# Shaping a minibinder for a Palleronia haem-NO-binding protein

The starting design was an 80-residue minibinder that laid its first helix and first strand against a haem-NO-binding protein from Palleronia. All structures and binding effects described here were predicted by computer, not measured in a laboratory.

Target sequence: MHGLIVRSVQSFVTDVYGAAQWQRVAVRADLPTSDVEAMMRYADDVFARTVSAAASVLDKPVDGLLEDLGTYLVSHRSMGRIRRLLRFGGADFVEFIESLDDLVGRAHLAMPDLGLPAIQVRAVGPGLYTVSCAWAAMDLTALLIGALRAMADDYGALAMVDAAPASDGAGVRVTLLSSAFTPGRSFELRRARP

Starting binder: MKNKEILKKVIRAVRKAPGRPRWNLNIRKGDKVLDISRSKDDPDKSRLKVRLYYLNDEKGSKIEELTLEEVIEKIKEFIL

Backbone model:
Amino acid sequence: MHGLIVRSVQSFVTDVYGAAQWQRVAVRADLPTSDVEAMMRYADDVFARTVSAAASVLDKPVDGLLEDLGTYLVSHRSMGRIRRLLRFGGADFVEFIESLDDLVGRAHLAMPDLGLPAIQVRAVGPGLYTVSCAWAAMDLTALLIGALRAMADDYGALAMVDAAPASDGAGVRVTLLSSAFTPGRSFELRRARP
Amino acid sequence: MKNKEILKKVIRAVRKAPGRPRWNLNIRKGDKVLDISRSKDDPDKSRLKVRLYYLNDEKGSKIEELTLEEVIEKIKEFIL
């Protein structure tokens, strides 16, 4: 697991709940230091331990915390590297959704140590998609919901993003209502390397 | 007229979503947000939670519990 992802939890807790709460989380998660290094590589369970510790310290449900983190990763000003990786998937939300199964490959080229779990995307009808992510350390469905809602907003699309019906298995359902509802957030492609 | 077509799709989607777990629709227009959700606190699923707020002032918003038809009127006012 790349330190960028784990440091994102530190940034989120610090920005939203304060540095004192983050210190308690770091202790509860048994982190070697409370200042997570973005370029360091961490064991795969560190993210899950940190999120679980944060939920305990903050007295919040894990799924609620994960959804808020997903939104933070896309929308917060300090998360520009993650947003840029995601926006390279397409010029509009449809292209972005349809590119998600290639996200791990793009991430590996940009950041070779970035250990993202595989994402599966399935078009199940006109404007209807199922997005899932199987990861042994924890269920990331809520994280995907928050991130995908934020990405729809980032592109200016209007979509319903919710848990897929039980008959579809674990995952997220995306219902596209308009691909161009409002102007999206600006995005520049001027960097030589992502 | 494009907003009128989008509104029809939104209303249809909201009417077809009864009983879906963790149902949420977030409609953002400029710096305003209309957030519509269903919670575990409504076991008969007859009401929806609605918030209208500015992106920079989420704490200034008030949660209302509205019937489906009242929510549809809020959506019309927001989109049109």
């Amino acid at each position: 697991m790349h330190g960028l992802i784990v440091r994102s939890v530190q940034s989120f807790v610090t920005d939203v709940y304060g540095a004192a709460q983050w210190q308690r989380v770091a202790v509860r998660a048994d982190l070697p230091t409370s200042d997570v290094e973005a370029m360091m590589r961490y064991a795969d369970d560190v993210f899950a331990r940190t999120v679980s510790a944060a939920a305990s310290v903050l007295d919040k449900p894990v799924d609620g915390l994960l959804e808020d983190l997903g939104t933070y990763l896309v929308s917060h000003r300090s998360m520009g590297r993650i947003r840029r990786l995601l926006r390279f998937g397409g010029a509009d939300f449809v292209e972005f959704i349809e590119s998600l199964d290639d996200l791990v490959g793009r991430a590996h080229l940009a950041m070779p140590d970035l250990g993202l779990p595989a994402i599966q995307v399935r078009a199940v009808g006109p404007g209807l998609y199922t997005v899932s992510c199987a990861w042994a350390a924890m269920d990331l469905t809520a994280l995907l919901i928050g991130a995908l809602r934020a990405m729809a907003d980032d592109y200016g699309a209007l979509a319903m993003v919710d848990a897929a019906p039980a008959s579809d298995g674990a995952g997220v359902r995306v219902t596209l209502l308009s691909s161009a509802f409002t102007p999206g957030r600006s995005f520049e492609l001027r960097r030589a390397r992502p | 007229m494009k907003n009128k077509e989008i509104l029809k799709k939104v209303i249809r989607a909201v009417r077809k979503a009864p009983g879906r777990p963790r149902w949420n629709l977030n409609i953002r227009k400029g710096d305003k947000v209309l957030d519509i959700s269903r919670s575990k606190d409504d076991p008969d699923k007859s009401r929806l939670k609605v918030r209208l707020y500015y992106l920079n002032d989420e704490k200034g918003s008030k949660i209302e519990e509205l019937t489906l038809e009242e929510v549809i009127e809020k959506i019309k006012e927001f989109i049109l």

The binder's I6, V10, W23, L25, I27 and I79 covered a hydrophobic patch formed by the target's L158, M160, L177 and F181. Binder arginines supplied salt bridges: R20 to target D162, R22 to target D63 and E67, and R28 to target D153. Each trial made substitutions in the template, meaning the best binder so far, and was compared with it.

## The first helix and the strand's arginines

Trial 1 made K2W/K9E, replacing lysines that grazed target A180 and L177, respectively. The variant was expected to be a weaker binder. It could not be placed reliably on the target, and such light original contacts did not explain why.

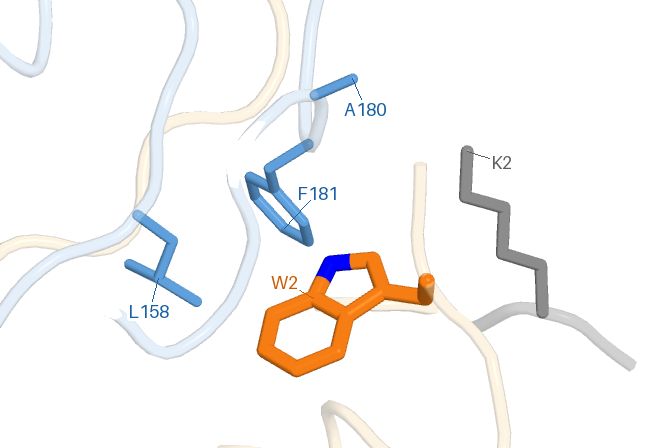
K2W near target L158, A180 and F181, with the old side chain gray, the new one orange and target residues blue. Here and below, any dashes link polar atoms that lie close in one sampled model; the discussion ignores those that don't recur across predictions.

Trial 2 combined A13M/R22V/G30H. A13 had brushed target M160 and L177, G30 had skimmed target T182, and R22 had paired with target D63 and E67. A much weaker binder was predicted, with an uncertain pose. Valine cannot form salt bridges, a plausible cause, though the other substitutions may have contributed.

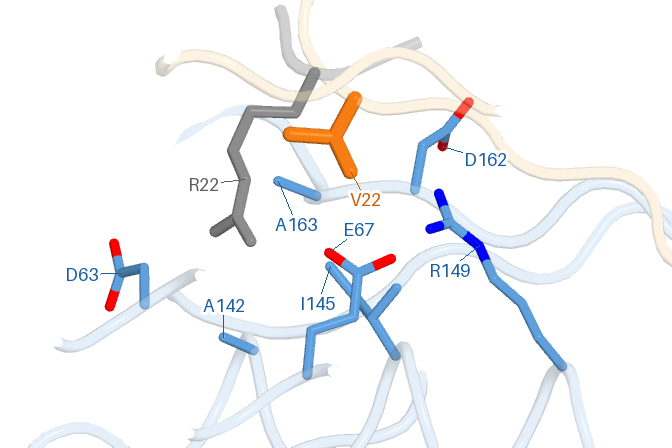
R22V among target D63, E67, A142, I145 and R149.

In trial 3, K2W/R22L/N24Q changed the lysine near target A180, the same arginine, and an asparagine resting on target R149. This design was expected to bind far more weakly. No dependable pose emerged, perhaps because leucine offered the target's acidic side chains no partner.

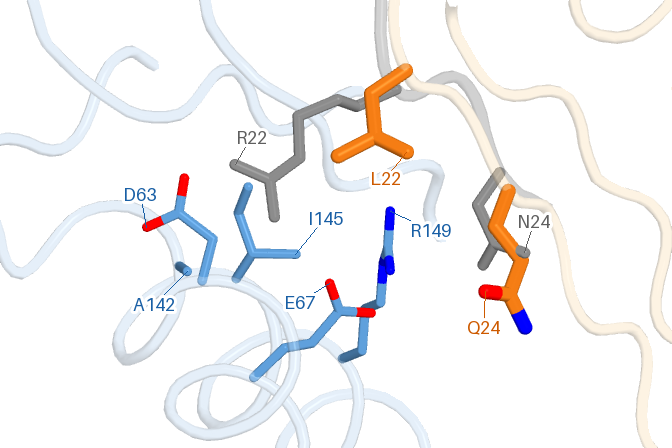
R22L/N24Q beside target D63, E67 and R149.

Trial 4, R22E/R28H, replaced the arginines that bridged to target D63, E67 and D153. The prediction was a much weaker binder whose placement was unclear. Glutamate probably repelled the nearby acids, while histidine, usually neutral, would have been a poor replacement for a positive charge.

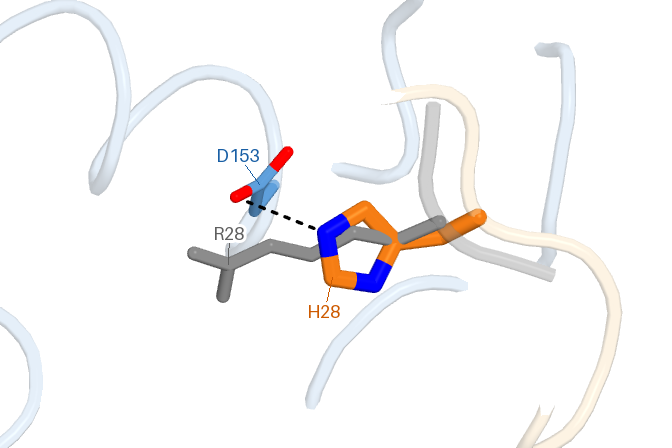
R28H next to target D153.

Trial 5 introduced K9Q/G30A at positions in faint contact with target L177 and T182. Predicted binding weakened, and the pose was uncertain. The loop may have needed glycine's flexibility, but the contacts offered no clear explanation.

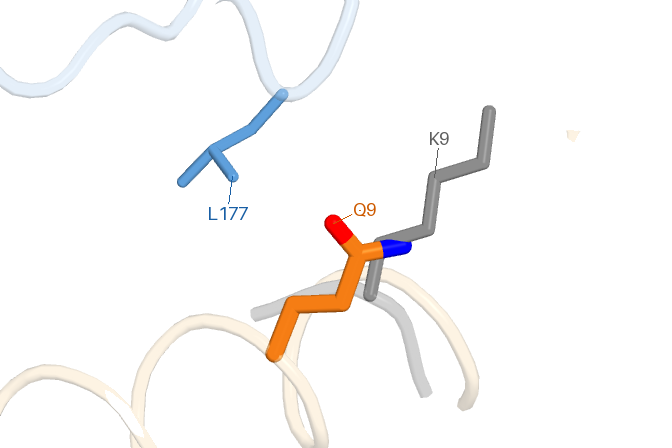
K9Q next to target L177.

## The middle of the strand and its surroundings

Trial 6 paired N24S/K59F. N24 had leaned on target R149, while K59, in a loop, had no lasting target contact. The result was expected to be a much stronger binder and became the template.

S24 hydrogen-bonded to target R149, and its backbone paired with that of target V161. F59 settled against target F12, V16, D68, T71 and Y72. Binder N26 gained a hydrogen bond to target D153, although binder R28 lost its salt bridge there. The small serine may have let the strands approach while the aromatic ring buried additional surface, but neither was tested alone.

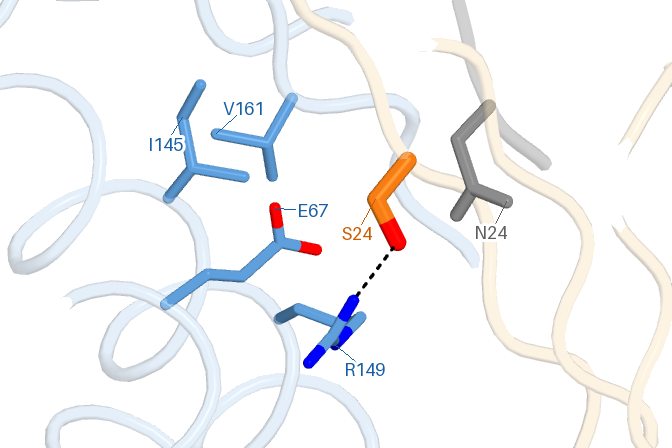
N24S among target E67, I145, R149 and V161.

Trial 7 made K16E/P18A in the first helix, where neither residue consistently met the target. A stronger binder was predicted, so both substitutions were carried forward. The new residues also lacked steady contacts, but binder D41 now touched target P61, and binder R22 left target A142. Removing proline may have steadied the helix, since the contacts explained little.

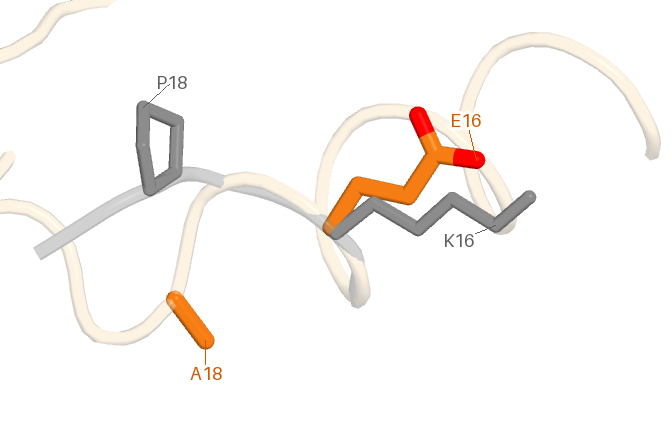
K16E/P18A, with no target residue close enough to draw.

In trial 8, S24D/I27V altered the serine bonded to target R149 and V161 and the isoleucine lying against target L158 and F181. The variant was expected to be a far weaker binder. D24 kept the backbone bond and formed a salt bridge with target R149, but sat near the negative target E67. V27 retained isoleucine's partners. Charge repulsion, thinner packing or both could have been responsible.

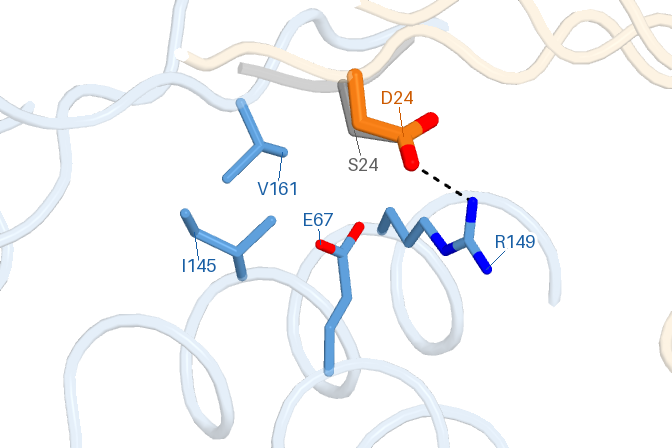
S24D among target E67, I145, R149 and V161.

Trial 9, I27V/F59G, repeated that valine substitution and changed the ring that had contacted target F12, V16, D68, T71 and Y72. Predicted binding fell sharply. V27 still reached target L158 and F181, whereas G59 made no stable contact. Losing the ring was the likelier cause, although I27V could have hurt in both trials.

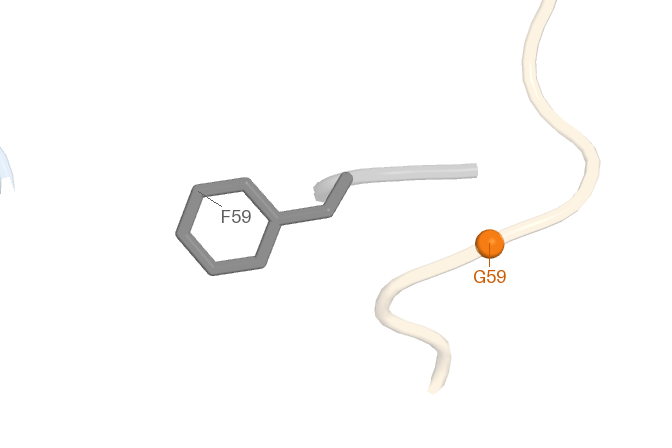
F59G, with no target residue close enough to draw.

Trial 10 applied S24N/I27P/R28K along the strand. S24 had bonded to target R149 and V161, I27 had covered target L158 and F181, and R28 had hydrogen-bonded to the target backbone at D153 and P183. A much weaker binder was expected, and no reliable pose was found. Proline lacks a backbone NH and may have distorted the strand.

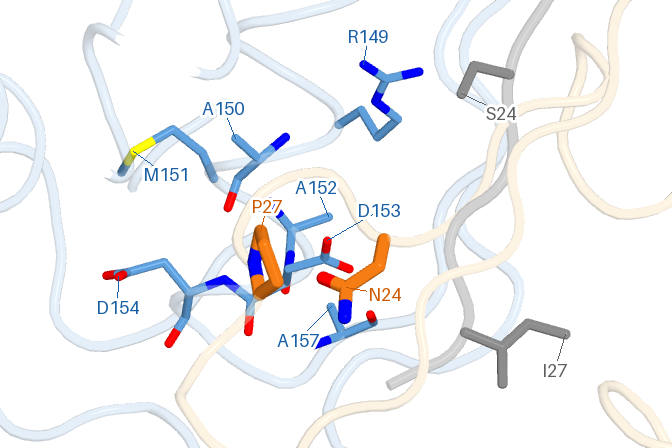
S24N/I27P near target R149, A152, D153 and A157.

Trial 11 tested V10F/S24F, replacing a valine that grazed target L158 and L177 and the serine beside target R149 and V161. This was modelled as a far weaker binder. Its position was unresolved, but bulky rings plausibly crowded the helix contact or the strand pairing.

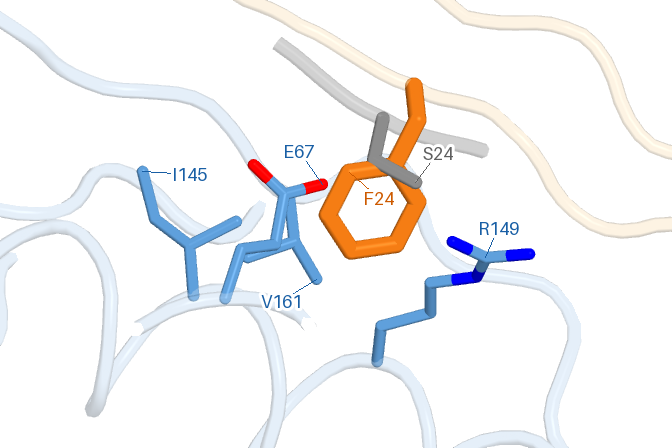
S24F among target E67, I145, R149 and V161.

## The polar flanks and the hydrophobic patch

Trial 12 made N3S/R20H/R28Q. N3 had brushed target F181, R20 had bridged to target D162, and R28 had engaged target D153, T182 and P183. The design was expected to be a weaker binder. S3 lost contact, while H20 and Q28 hydrogen-bonded to target D162 and T182, respectively. These neutral contacts probably did not repay the loss of arginines beside acidic residues.

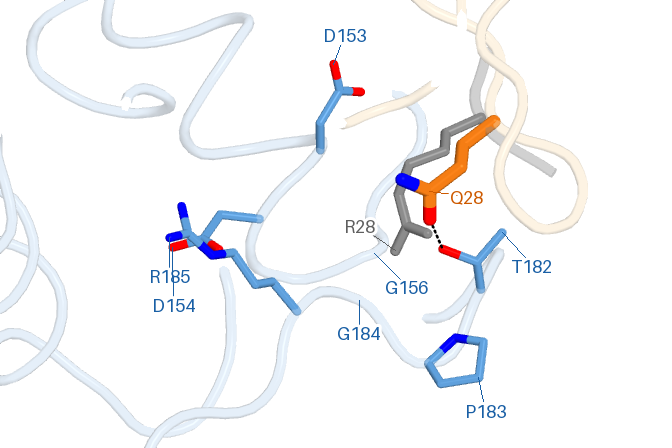
R28Q near target D153, T182 and P183.

In trial 13, I27L/K40M/F59L changed the isoleucine on target L158 and F181, a lysine just reaching target D63, and the ring beside target Y72. Much weaker binding was predicted, with no trustworthy pose. Both leucines preserved hydrophobic character, so shape may have mattered, as may the lost lysine charge.

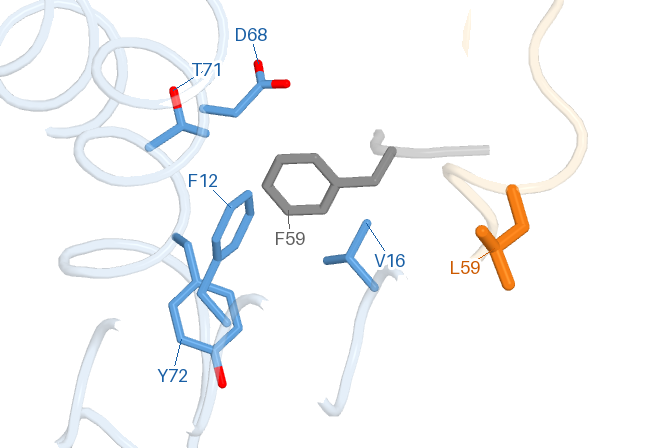
F59L beside target F12, V16, D68, T71 and Y72.

Trial 14 combined K9R/R22S/L25A. K9 had skimmed target L177, L25 had rested on target M160 and L177, and R22 had bridged to target D63 and E67 while pairing backbones with target A163. The expectation was a much weaker binder, and its placement was doubtful. Shortening residues 22 and 25 likely removed both charge pairing and hydrophobic packing.

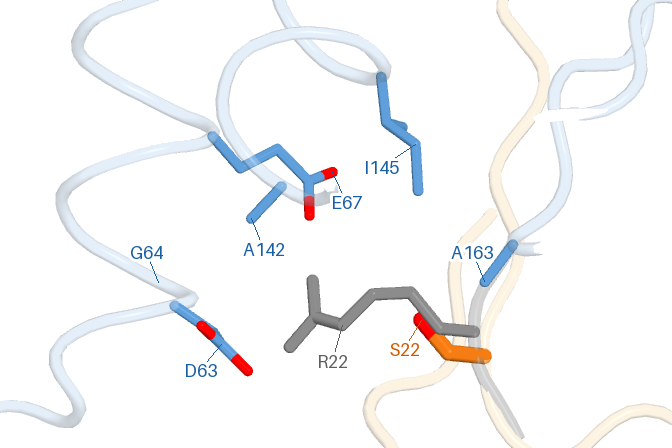
R22S near target D63, E67, I145 and A163.

Trial 15 introduced A17V/L25I/D35N. A17 and L25 had both touched target M160, L25 had also met target L177, and D35 had formed a salt bridge with target R149. The variant was expected to be a stronger binder and became the template.

V17 reached target M160 and D162, I25 lay against target L158, A159 and M160, and N35 hydrogen-bonded to target R149. Binder R22 traded target E67 for target D139. The branched side chains may have fitted better around target M160, though no substitution was isolated.

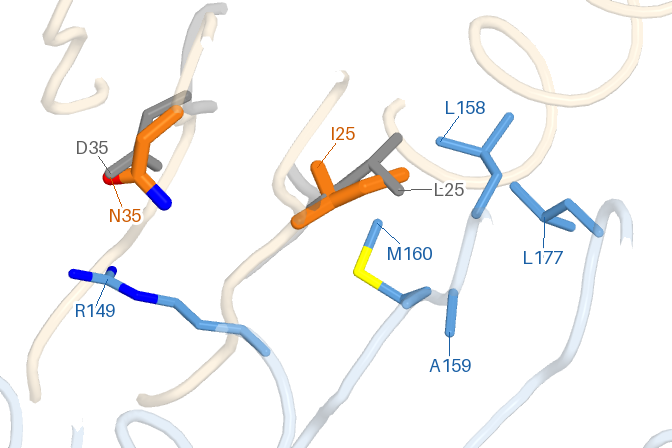
L25I/D35N near target R149, L158, A159, M160 and L177.

## The whole interface

The best design overall came from trial 15. It carried K16E/A17V/P18A/N24S/L25I/D35N/K59F, had a confidently predicted interface, and was expected to be a much stronger binder than the starting design.

Final binder: MKNKEILKKVIRAVREVAGRPRWSINIRKGDKVLNISRSKDDPDKSRLKVRLYYLNDEFGSKIEELTLEEVIEKIKEFIL

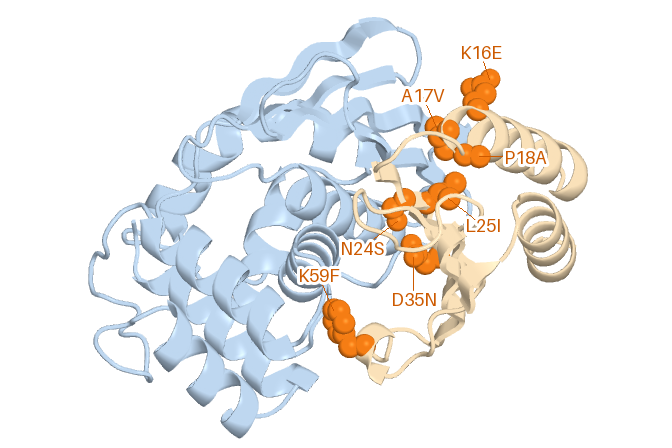
The final complex, with the target pale blue, the binder pale orange and substituted side chains as orange spheres.

Because substitutions always came in groups, the preferences at single positions remained inferences. The predictions favored a binder strand whose backbone paired with target V161 and A163. Along it, they favored arginine at 22 facing the acids around target D63, a small, neutral serine at 24 between target E67 and R149, and asparagine at 26 and arginine at 28 beside target D153. Isoleucines at binder positions 25 and 27, supported by valine at 17, suited the hydrophobic patch, while phenylalanine at 59 added a separate foothold near target Y72.

The changes to avoid, by the same predictions, were removing the interface arginines, putting an acid at 22 or 24, crowding 24 with a ring, placing proline in the strand, and shrinking the hydrophobic side chains at 25, 27 or 59.